Mutations at the interface of a minibinder and a RelE/ParE family toxin

The target is a bacterial type II toxin-antitoxin system RelE/ParE family toxin: MTLPISVAPAATFDIADGTTAYEATRSGLGREFLHELRRARFQIERFPAGSQQVLPGVWRCLIRRFPFGVFYRTLPDRIEIVAVLPTQADPFRLTVRAELARSQ

The starting design is a 78-residue minibinder: QETAFEEAKAAIKEMREALKHPLTPNEVRKIFYGVEAIMIKARNLLDEEEQEEIKKELKEILEELAKSAAYKILEELQ

A model of the two together, with the target as the first chain:
Amino acid sequence: MTLPISVAPAATFDIADGTTAYEATRSGLGREFLHELRRARFQIERFPAGSQQVLPGVWRCLIRRFPFGVFYRTLPDRIEIVAVLPTQADPFRLTVRAELARSQ
Amino acid sequence: QETAFEEAKAAIKEMREALKHPLTPNEVRKIFYGVEAIMIKARNLLDEEEQEEIKKELKEILEELAKSAAYKILEELQ
């Protein structure tokens, strides 16, 4: 059984910004970015332990073709995507995103 | 002279006022990035007790913001 995925508010805005930026460079590129993001999401869902840990409790799954990563943590009841940022995102920023994502 | 803590609280109050009304996508993004900026400053300038208070308030704003705006942002993404 796989854990459900939730997307933190900050990650939702990351996805919107990335998609909009790629679409502005070329019509259709935003959709291609979303496609690769969905593939990364499926991989996280099936193999949450298969990604690289980039901070204590935070993992990064690479998005194919685009220099972005999906940053997530595993909670007892769900996998939470906390950010969708450039692959080499600043660890301090990631720490802030993880703190802001926690509901309790 | 306003302290960093008082500045953060004032900014949060303005965000709460803005959330009482429907927001445009640009306003949503502006508030979201404002939340991130406030938290970054809080971690650099405030003590632990003040940081926890600011963090709690920012999380409440984010939850409200996401519920009010997430549908519209996702709709734009198709």
């Amino acid at each position: 059984m796989t854990l459900p995925i939730s997307v933190a508010p900050a990650a939702t805005f990351d996805i919107a910004d990335g998609t909009t930026a790629y679409e502005a460079t070329r019509s259709g590129l935003g959709r291609e970015f979303l496609h690769e993001l969905r593939r990364a999401r499926f991989q996280i869902e099936r193999f949450p332990a298969g990604s690289q840990q980039v901070l204590p409790g935070v993992w990064r799954c690479l998005i194919r073709r685009f220099p972005f990563g999906v940053f997530y943590r595993t909670l007892p009841d769900r996998i939470e995507i906390v950010a969708v940022l450039p692959t080499q995102a600043d660890p301090f920023r990631l720490t802030v995103r993880a703190e802001l994502a926690r509901s309790q | 002279q306003e302290t960093a803590f008082e500045e953060a609280k004032a900014a949060i109050k303005e965000m709460r006022e803005a959330l009482k009304h429907p927001l445009t996508p640009n306003e949503v993004r502006k508030i979201f990035y404002g939340v991130e900026a406030i938290m970054i400053k809080a971690r650099n300038l405030l003590d632990e007790e003040e940081q926890e208070e600011i963090k709690k308030e920012l999380k409440e704003i984010l939850e409200e913001l996401a519920k009010s705006a997430a549908y519209k942002i996702l709709e734009e993404l198709q």

The site joins two helical stretches of the target, one presenting Ala10, Phe13 and Asp17, the other the hydrophobic Phe92, Val96 and Leu100 among the charged Arg93, Arg97 and Glu99. The binder meets them with its second and third helices. At the outset, its Phe32, Met39 and Ile40 lie against the hydrophobic patches, while its Arg29 forms a salt bridge with target Asp17 and its Glu36 pairs with both target arginines. All structures and binding changes here are computed by a model, not measured. Each step mutates the running best binder.

1. With F32M and E76A, computed binding goes up, and both are kept. Met32, in the second helix, covers target Ala10 and Phe13 as the phenylalanine did, and its flexible chain may fit there more easily than a ring. Binder position 76 has no lasting contact before or after, but neither mutation is tested alone.

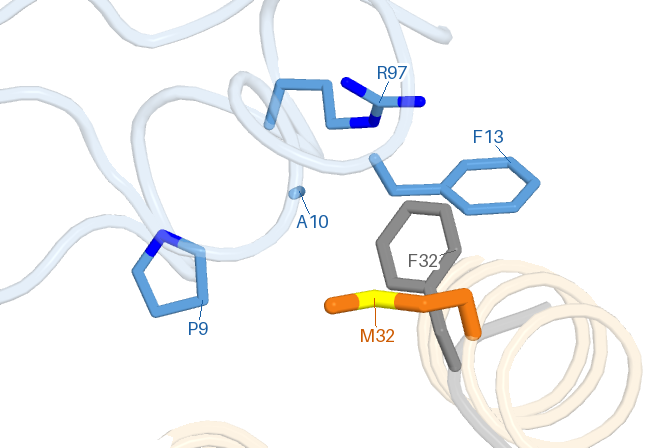
F32M beside target Ala10 and Phe13, with the old side chain gray, the new one orange and target residues blue. Here and below, any dashes link polar atoms that lie close in one sampled model; the discussion ignores those that don't recur across predictions.

2. Adding T24N, P25R and K55L has a positive predicted effect, and all three carry forward. In the third helix, Leu55 rests against target Glu99, which the lysine only grazed. The binder's loop residue 24 stays clear of the target, its Arg25 makes only glancing contacts, and its Tyr71 and Leu74 now reach target Phe13. Fuller packing may explain the shared gain.

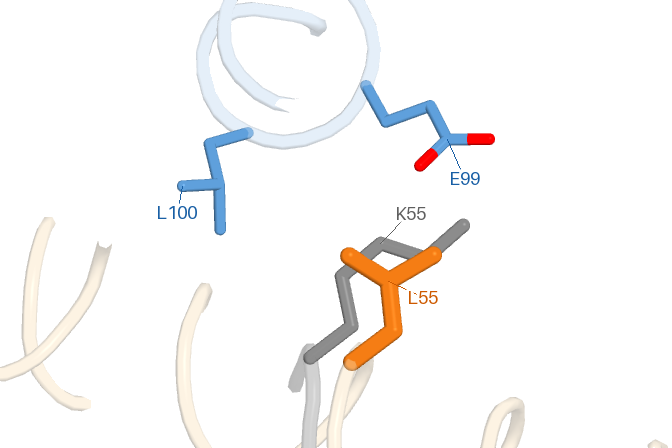
K55L beside target Glu99 and Leu100.

3. E36N with Y71F ranks far worse and is discarded. Binder Asn36 offers a hydrogen bond to target Arg97 in place of salt bridges to Arg93 and Arg97. Binder Phe71, lacking the hydroxyl, loses the hydrogen bond to target Thr12 and also leaves Phe13. Removing the charge opposite the arginines is probably costly, though either mutation could be responsible.

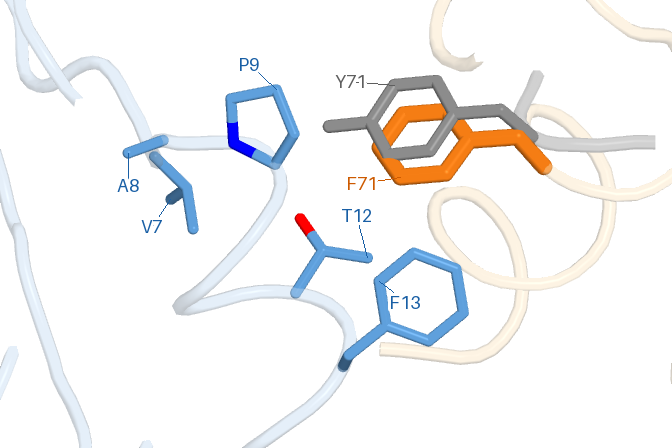
Y71F near target Pro9, Thr12 and Phe13.

4. R29K and M32Y are predicted to impair binding greatly, so neither is kept. Binder Lys29 preserves the contact with target Phe13 and the salt bridge to Asp17. Binder Tyr32, however, leaves target Ala10 and Phe13 and hydrogen-bonds to Gln104, suggesting that a rigid ring with a polar tip suits this hydrophobic patch poorly.

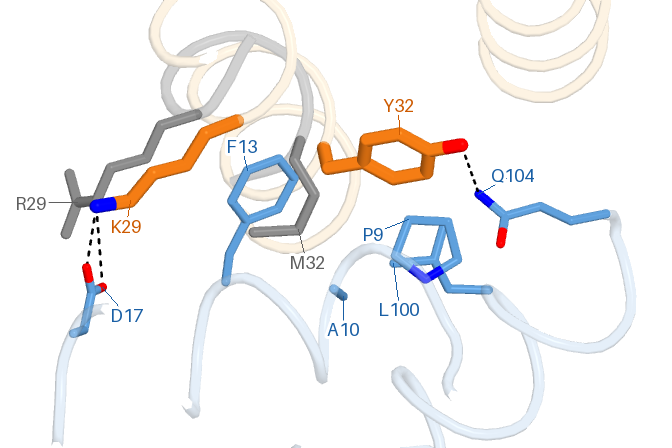
M32Y and R29K with target Ala10, Phe13, Asp17 and Gln104.

5. Predicted affinity is much lower with V28M, M32W and E75T, which are dropped. Binder Trp32 reaches target Leu100 but gives up Ala10, while binder Val35 and Leu58 lose that same leucine. The binder's Met28 only skims target Phe13, and its position 75 stays marginal. Crowding by the indole is a plausible cause, though it is not isolated.

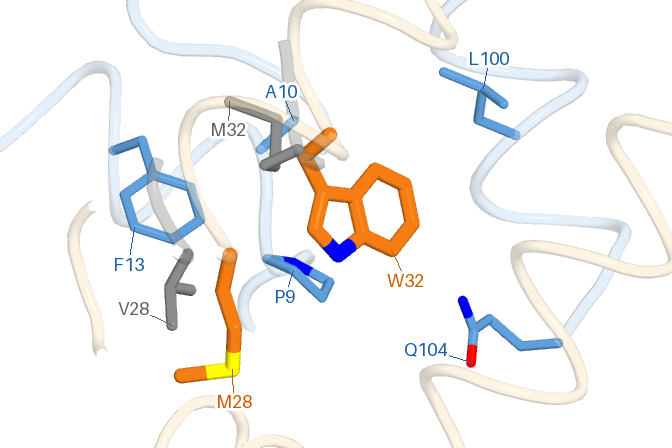
M32W and V28M with target Pro9, Ala10, Phe13 and Leu100.

6. M39I alone sends computed binding sharply down, and the methionine stays. Either side chain contacts target Val96 and Leu100, but the pose shifts, and binder Arg29 and Tyr33 come away from target Phe13 as new contacts form along the third helix. Isoleucine branches close to the backbone and may be unable to cover this patch without moving the binder.

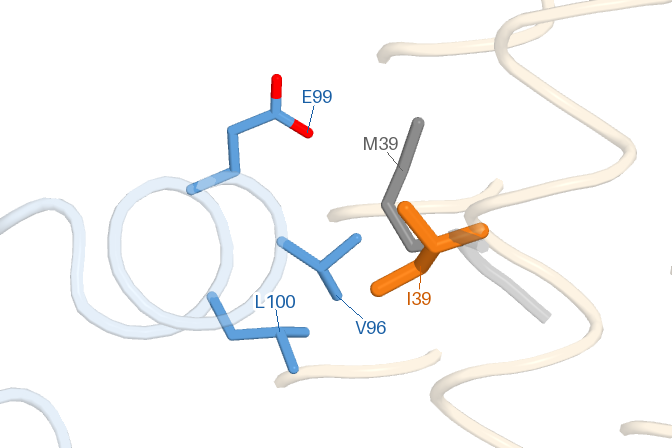
M39I against target Val96, Glu99 and Leu100.

7. K59R and I73M rank better and enter the running best. Binder Arg59 retains the lysine's hydrogen bond to the backbone of target Glu99 and adds contact with Ser103, perhaps through its longer reach. Binder position 73 has no persistent contact in either form, although a contribution from it cannot be excluded.

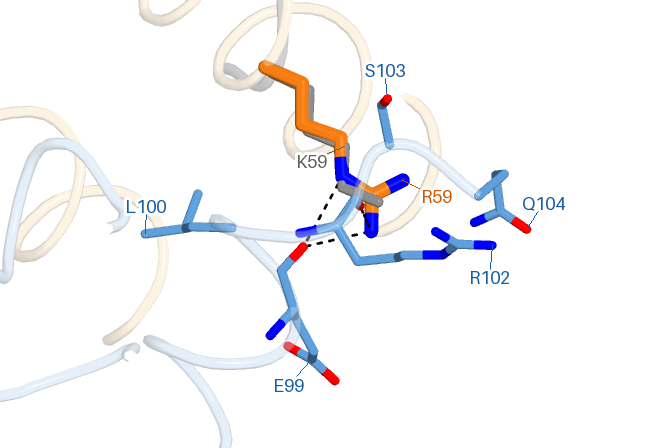
K59R near target Glu99, Arg102 and Ser103.

8. For A69M with K72V, the predicted effect is strongly negative, and the pair is set aside. Binder Met69 reaches target Phe13, which the alanine did not, while position 72 stays off the target. The pose changes, parting binder Met32 from target Pro9 and binder Tyr33 from target Phe13. The added bulk may displace more useful packing than it supplies.

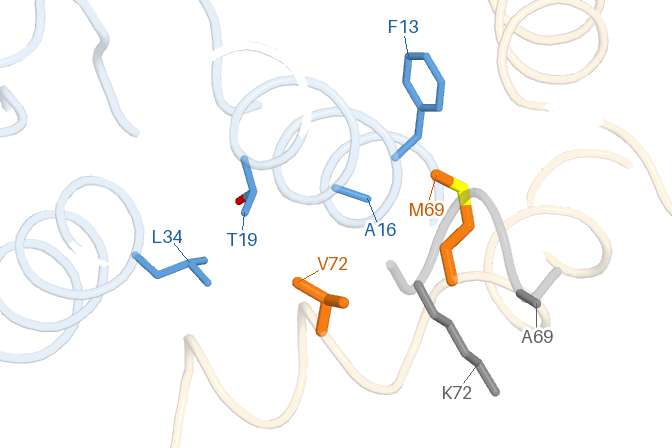
A69M and K72V with target Phe13, Ala16 and Thr19, the old binder overlaid on the new pose.

9. Y33S and R59K lower predicted affinity and are not retained. Binder Tyr33 lay against target Phe13 and hydrogen-bonded to Asp14 and Asp17, and the short serine keeps none of this. Binder Lys59 bonds to the target backbone at Arg102 instead of Glu99. Since this partly undoes step 7, the loss cannot be assigned to the serine alone.

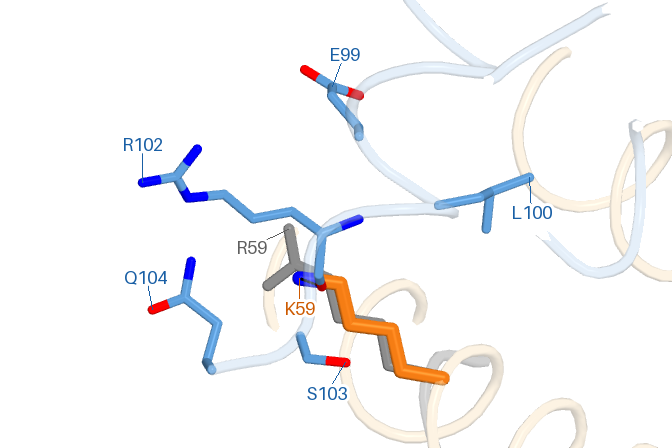
R59K beside target Glu99, Arg102 and Ser103.

10. Computed binding goes far down with R25K, L55K and E63G, leaving the running best unchanged. Binder Lys25 loses the arginine's faint contacts, and binder Lys55 keeps target Glu99 but not Leu100, a natural partner for leucine. Binder position 63 has no stable contact either way, but glycine tends to destabilize helices and may add to the cost.

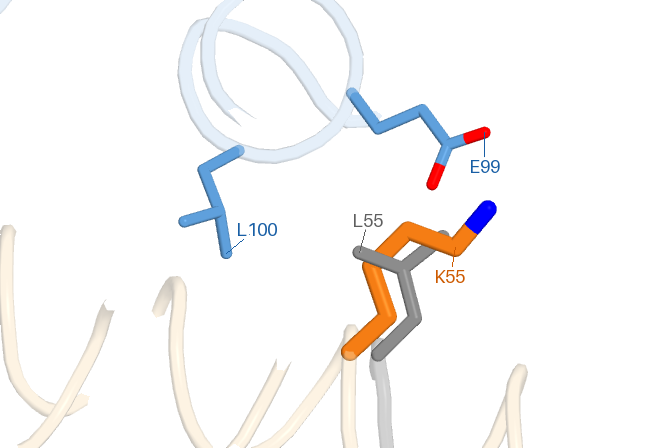
L55K next to target Glu99 and Leu100.

11. The combination of Y33H and R59K ranks worse and is dropped. Binder His33 merely brushes target Asp17, apparently too short to replace the tyrosine's hydrogen bonds. Binder Lys59 lies against target Arg102 and Gln104 without the bond to the Glu99 backbone. As in step 9, the two effects are confounded.

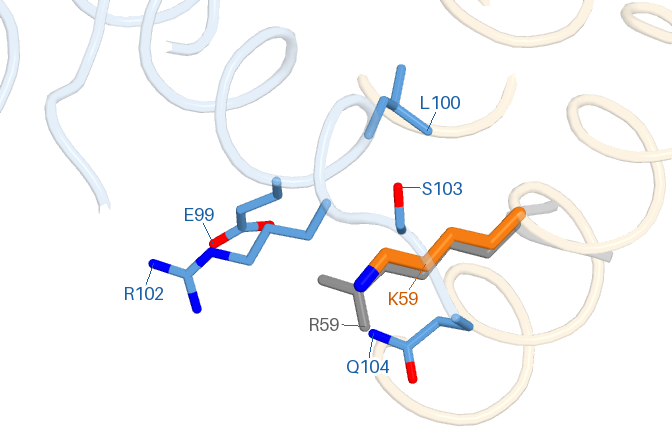
R59K with target Glu99, Arg102 and Gln104.

12. R25K and E36D give much lower predicted affinity, and neither carries forward. Binder Asp36 still forms salt bridges with target Arg93 and Arg97 but no longer packs against them, while binder Lys25 again has no lasting contact. Together with step 3, this suggests that glutamate's length matters as well as its charge, although R25K also features in the large loss at step 10.

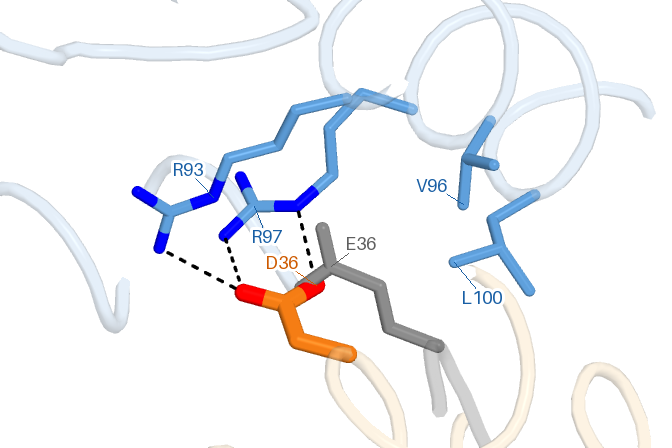
E36D facing target Arg93, Val96 and Arg97.

13. L62W with Q78Y is predicted to impair binding severely and is rejected. Binder Trp62 extends beyond target Leu100 to Pro9, Ala10 and Gln104, seemingly at its neighbours' expense: binder Leu55 and Leu58 lose target Leu100, and binder Arg59 loses its backbone partner. At the binder's terminus, Tyr78 keeps target Ile15 but forfeits the hydrogen bond to the Thr12 backbone, which may also matter.

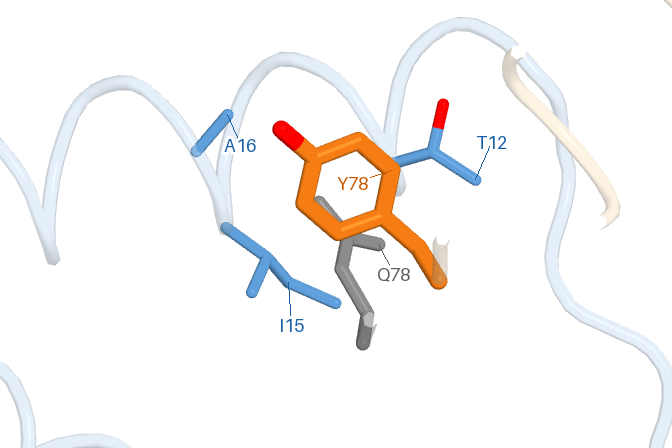
Q78Y near target Thr12, Ile15 and Ala16.

14. The predicted effect of Y33L and E63D is negative, so the running best stands. Binder Leu33 cannot make the tyrosine's hydrogen bonds and only grazes target Arg93, while binder Asp63 gains a faint contact with target Pro9. Every replacement of Tyr33 has accompanied a loss, here without R59K, which suggests that its ring and hydroxyl are useful in this pose.

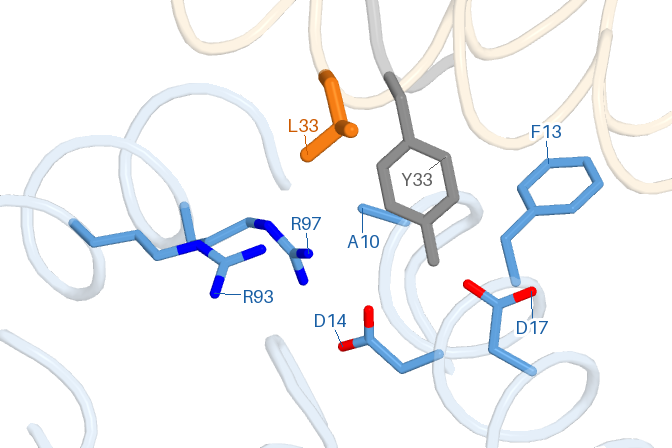
Y33L among target Phe13, Asp14, Asp17 and Arg93.

15. V28L alone sends computed binding sharply up and is kept. The local contact does not explain this, since Leu28, in the second helix, touches target Phe13 less than the valine did. The pose shifts: binder Arg25 gains a salt bridge to target Asp17, binder Arg29 settles against that aspartate, and binder Glu36 meets target Val96. These gains may outweigh the packing lost on target Phe13 and Pro9.

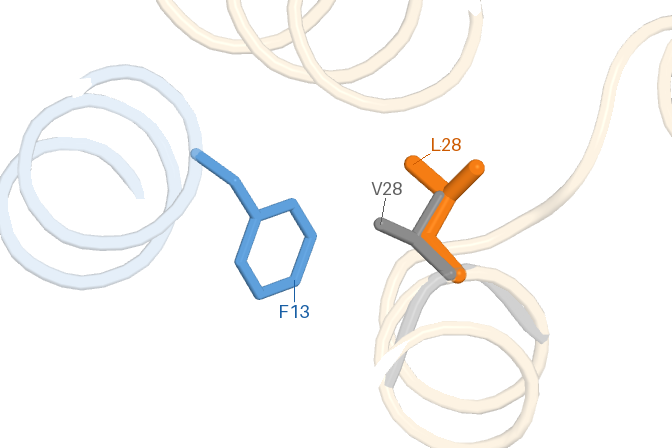
V28L beside target Phe13, the old binder overlaid on the new pose.

16. K72M leaves predicted affinity about the same and is not adopted. Binder Met72 rests on target Thr20, which the lysine only brushed, but binder Met73 loses its backbone hydrogen bond to that threonine and binder Ala76 leaves target Glu23. The gains and losses appear to cancel.

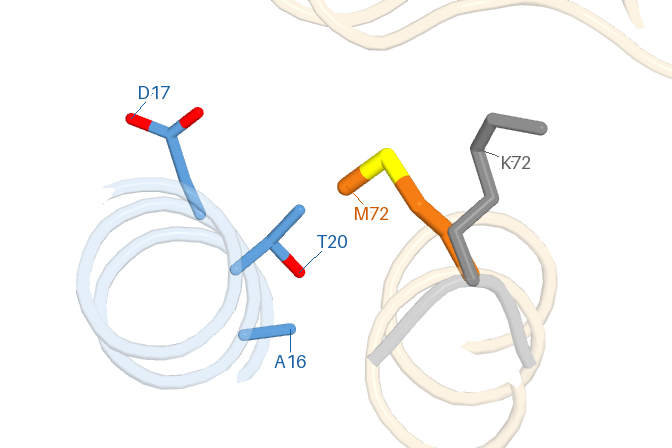
K72M near target Ala16, Asp17 and Thr20.

The overall best design comes from step 15 and carries T24N, P25R, V28L, F32M, K55L, K59R, I73M and E76A. It ranks far better than the start, and its interface is predicted with confidence.

Its sequence is: QETAFEEAKAAIKEMREALKHPLNRNELRKIMYGVEAIMIKARNLLDEEEQEEILKELREILEELAKSAAYKMLEALQ

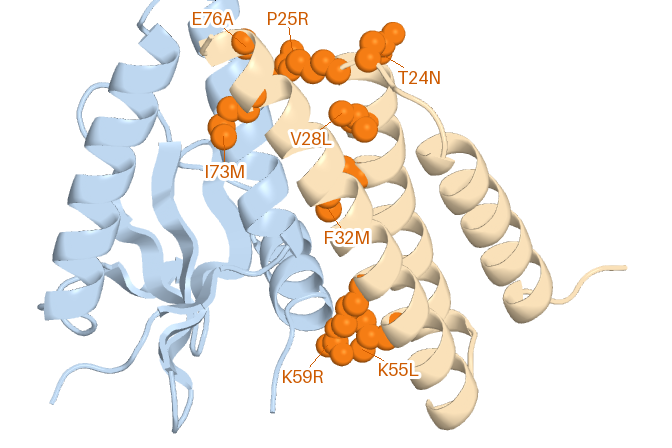
The final complex, with the target pale blue, the binder pale orange and side chains that differ from the start as orange spheres.

Against this target, the predictions favor a binder that covers both hydrophobic patches with nonaromatic side chains. Binder Met32, Leu65 and Ala69 meet target Phe13, while binder Val35, Met39, Ile40, Leu55, Leu58 and Leu62 cover the surface formed by target Phe92, Val96 and Leu100. In the final pose, binder Met73, Ala76 and Leu77 extend the interface toward target Thr19 and Glu23.

Around this core, the predictions favor long, complementary charged side chains: binder Arg25 and Arg29 opposite target Asp17, binder Glu36 opposite target Arg93 and Arg97, and binder Arg43 and Arg59 at the side chain and backbone of target Glu99, respectively. Tyrosine appears preferable at binder position 33 in the earlier pose, though it has no steady contact in the final one. Leucine at binder position 28 is the only gain isolated to a single mutation, and it seems to act through the pose.

The clearest thing to avoid is isoleucine at binder position 39. On the weaker evidence of combined mutations, the predictions also disfavor aromatic rings at 32, added bulk at 62 or 69, a shorter or neutral residue at 36, and lysine at 25 or 55.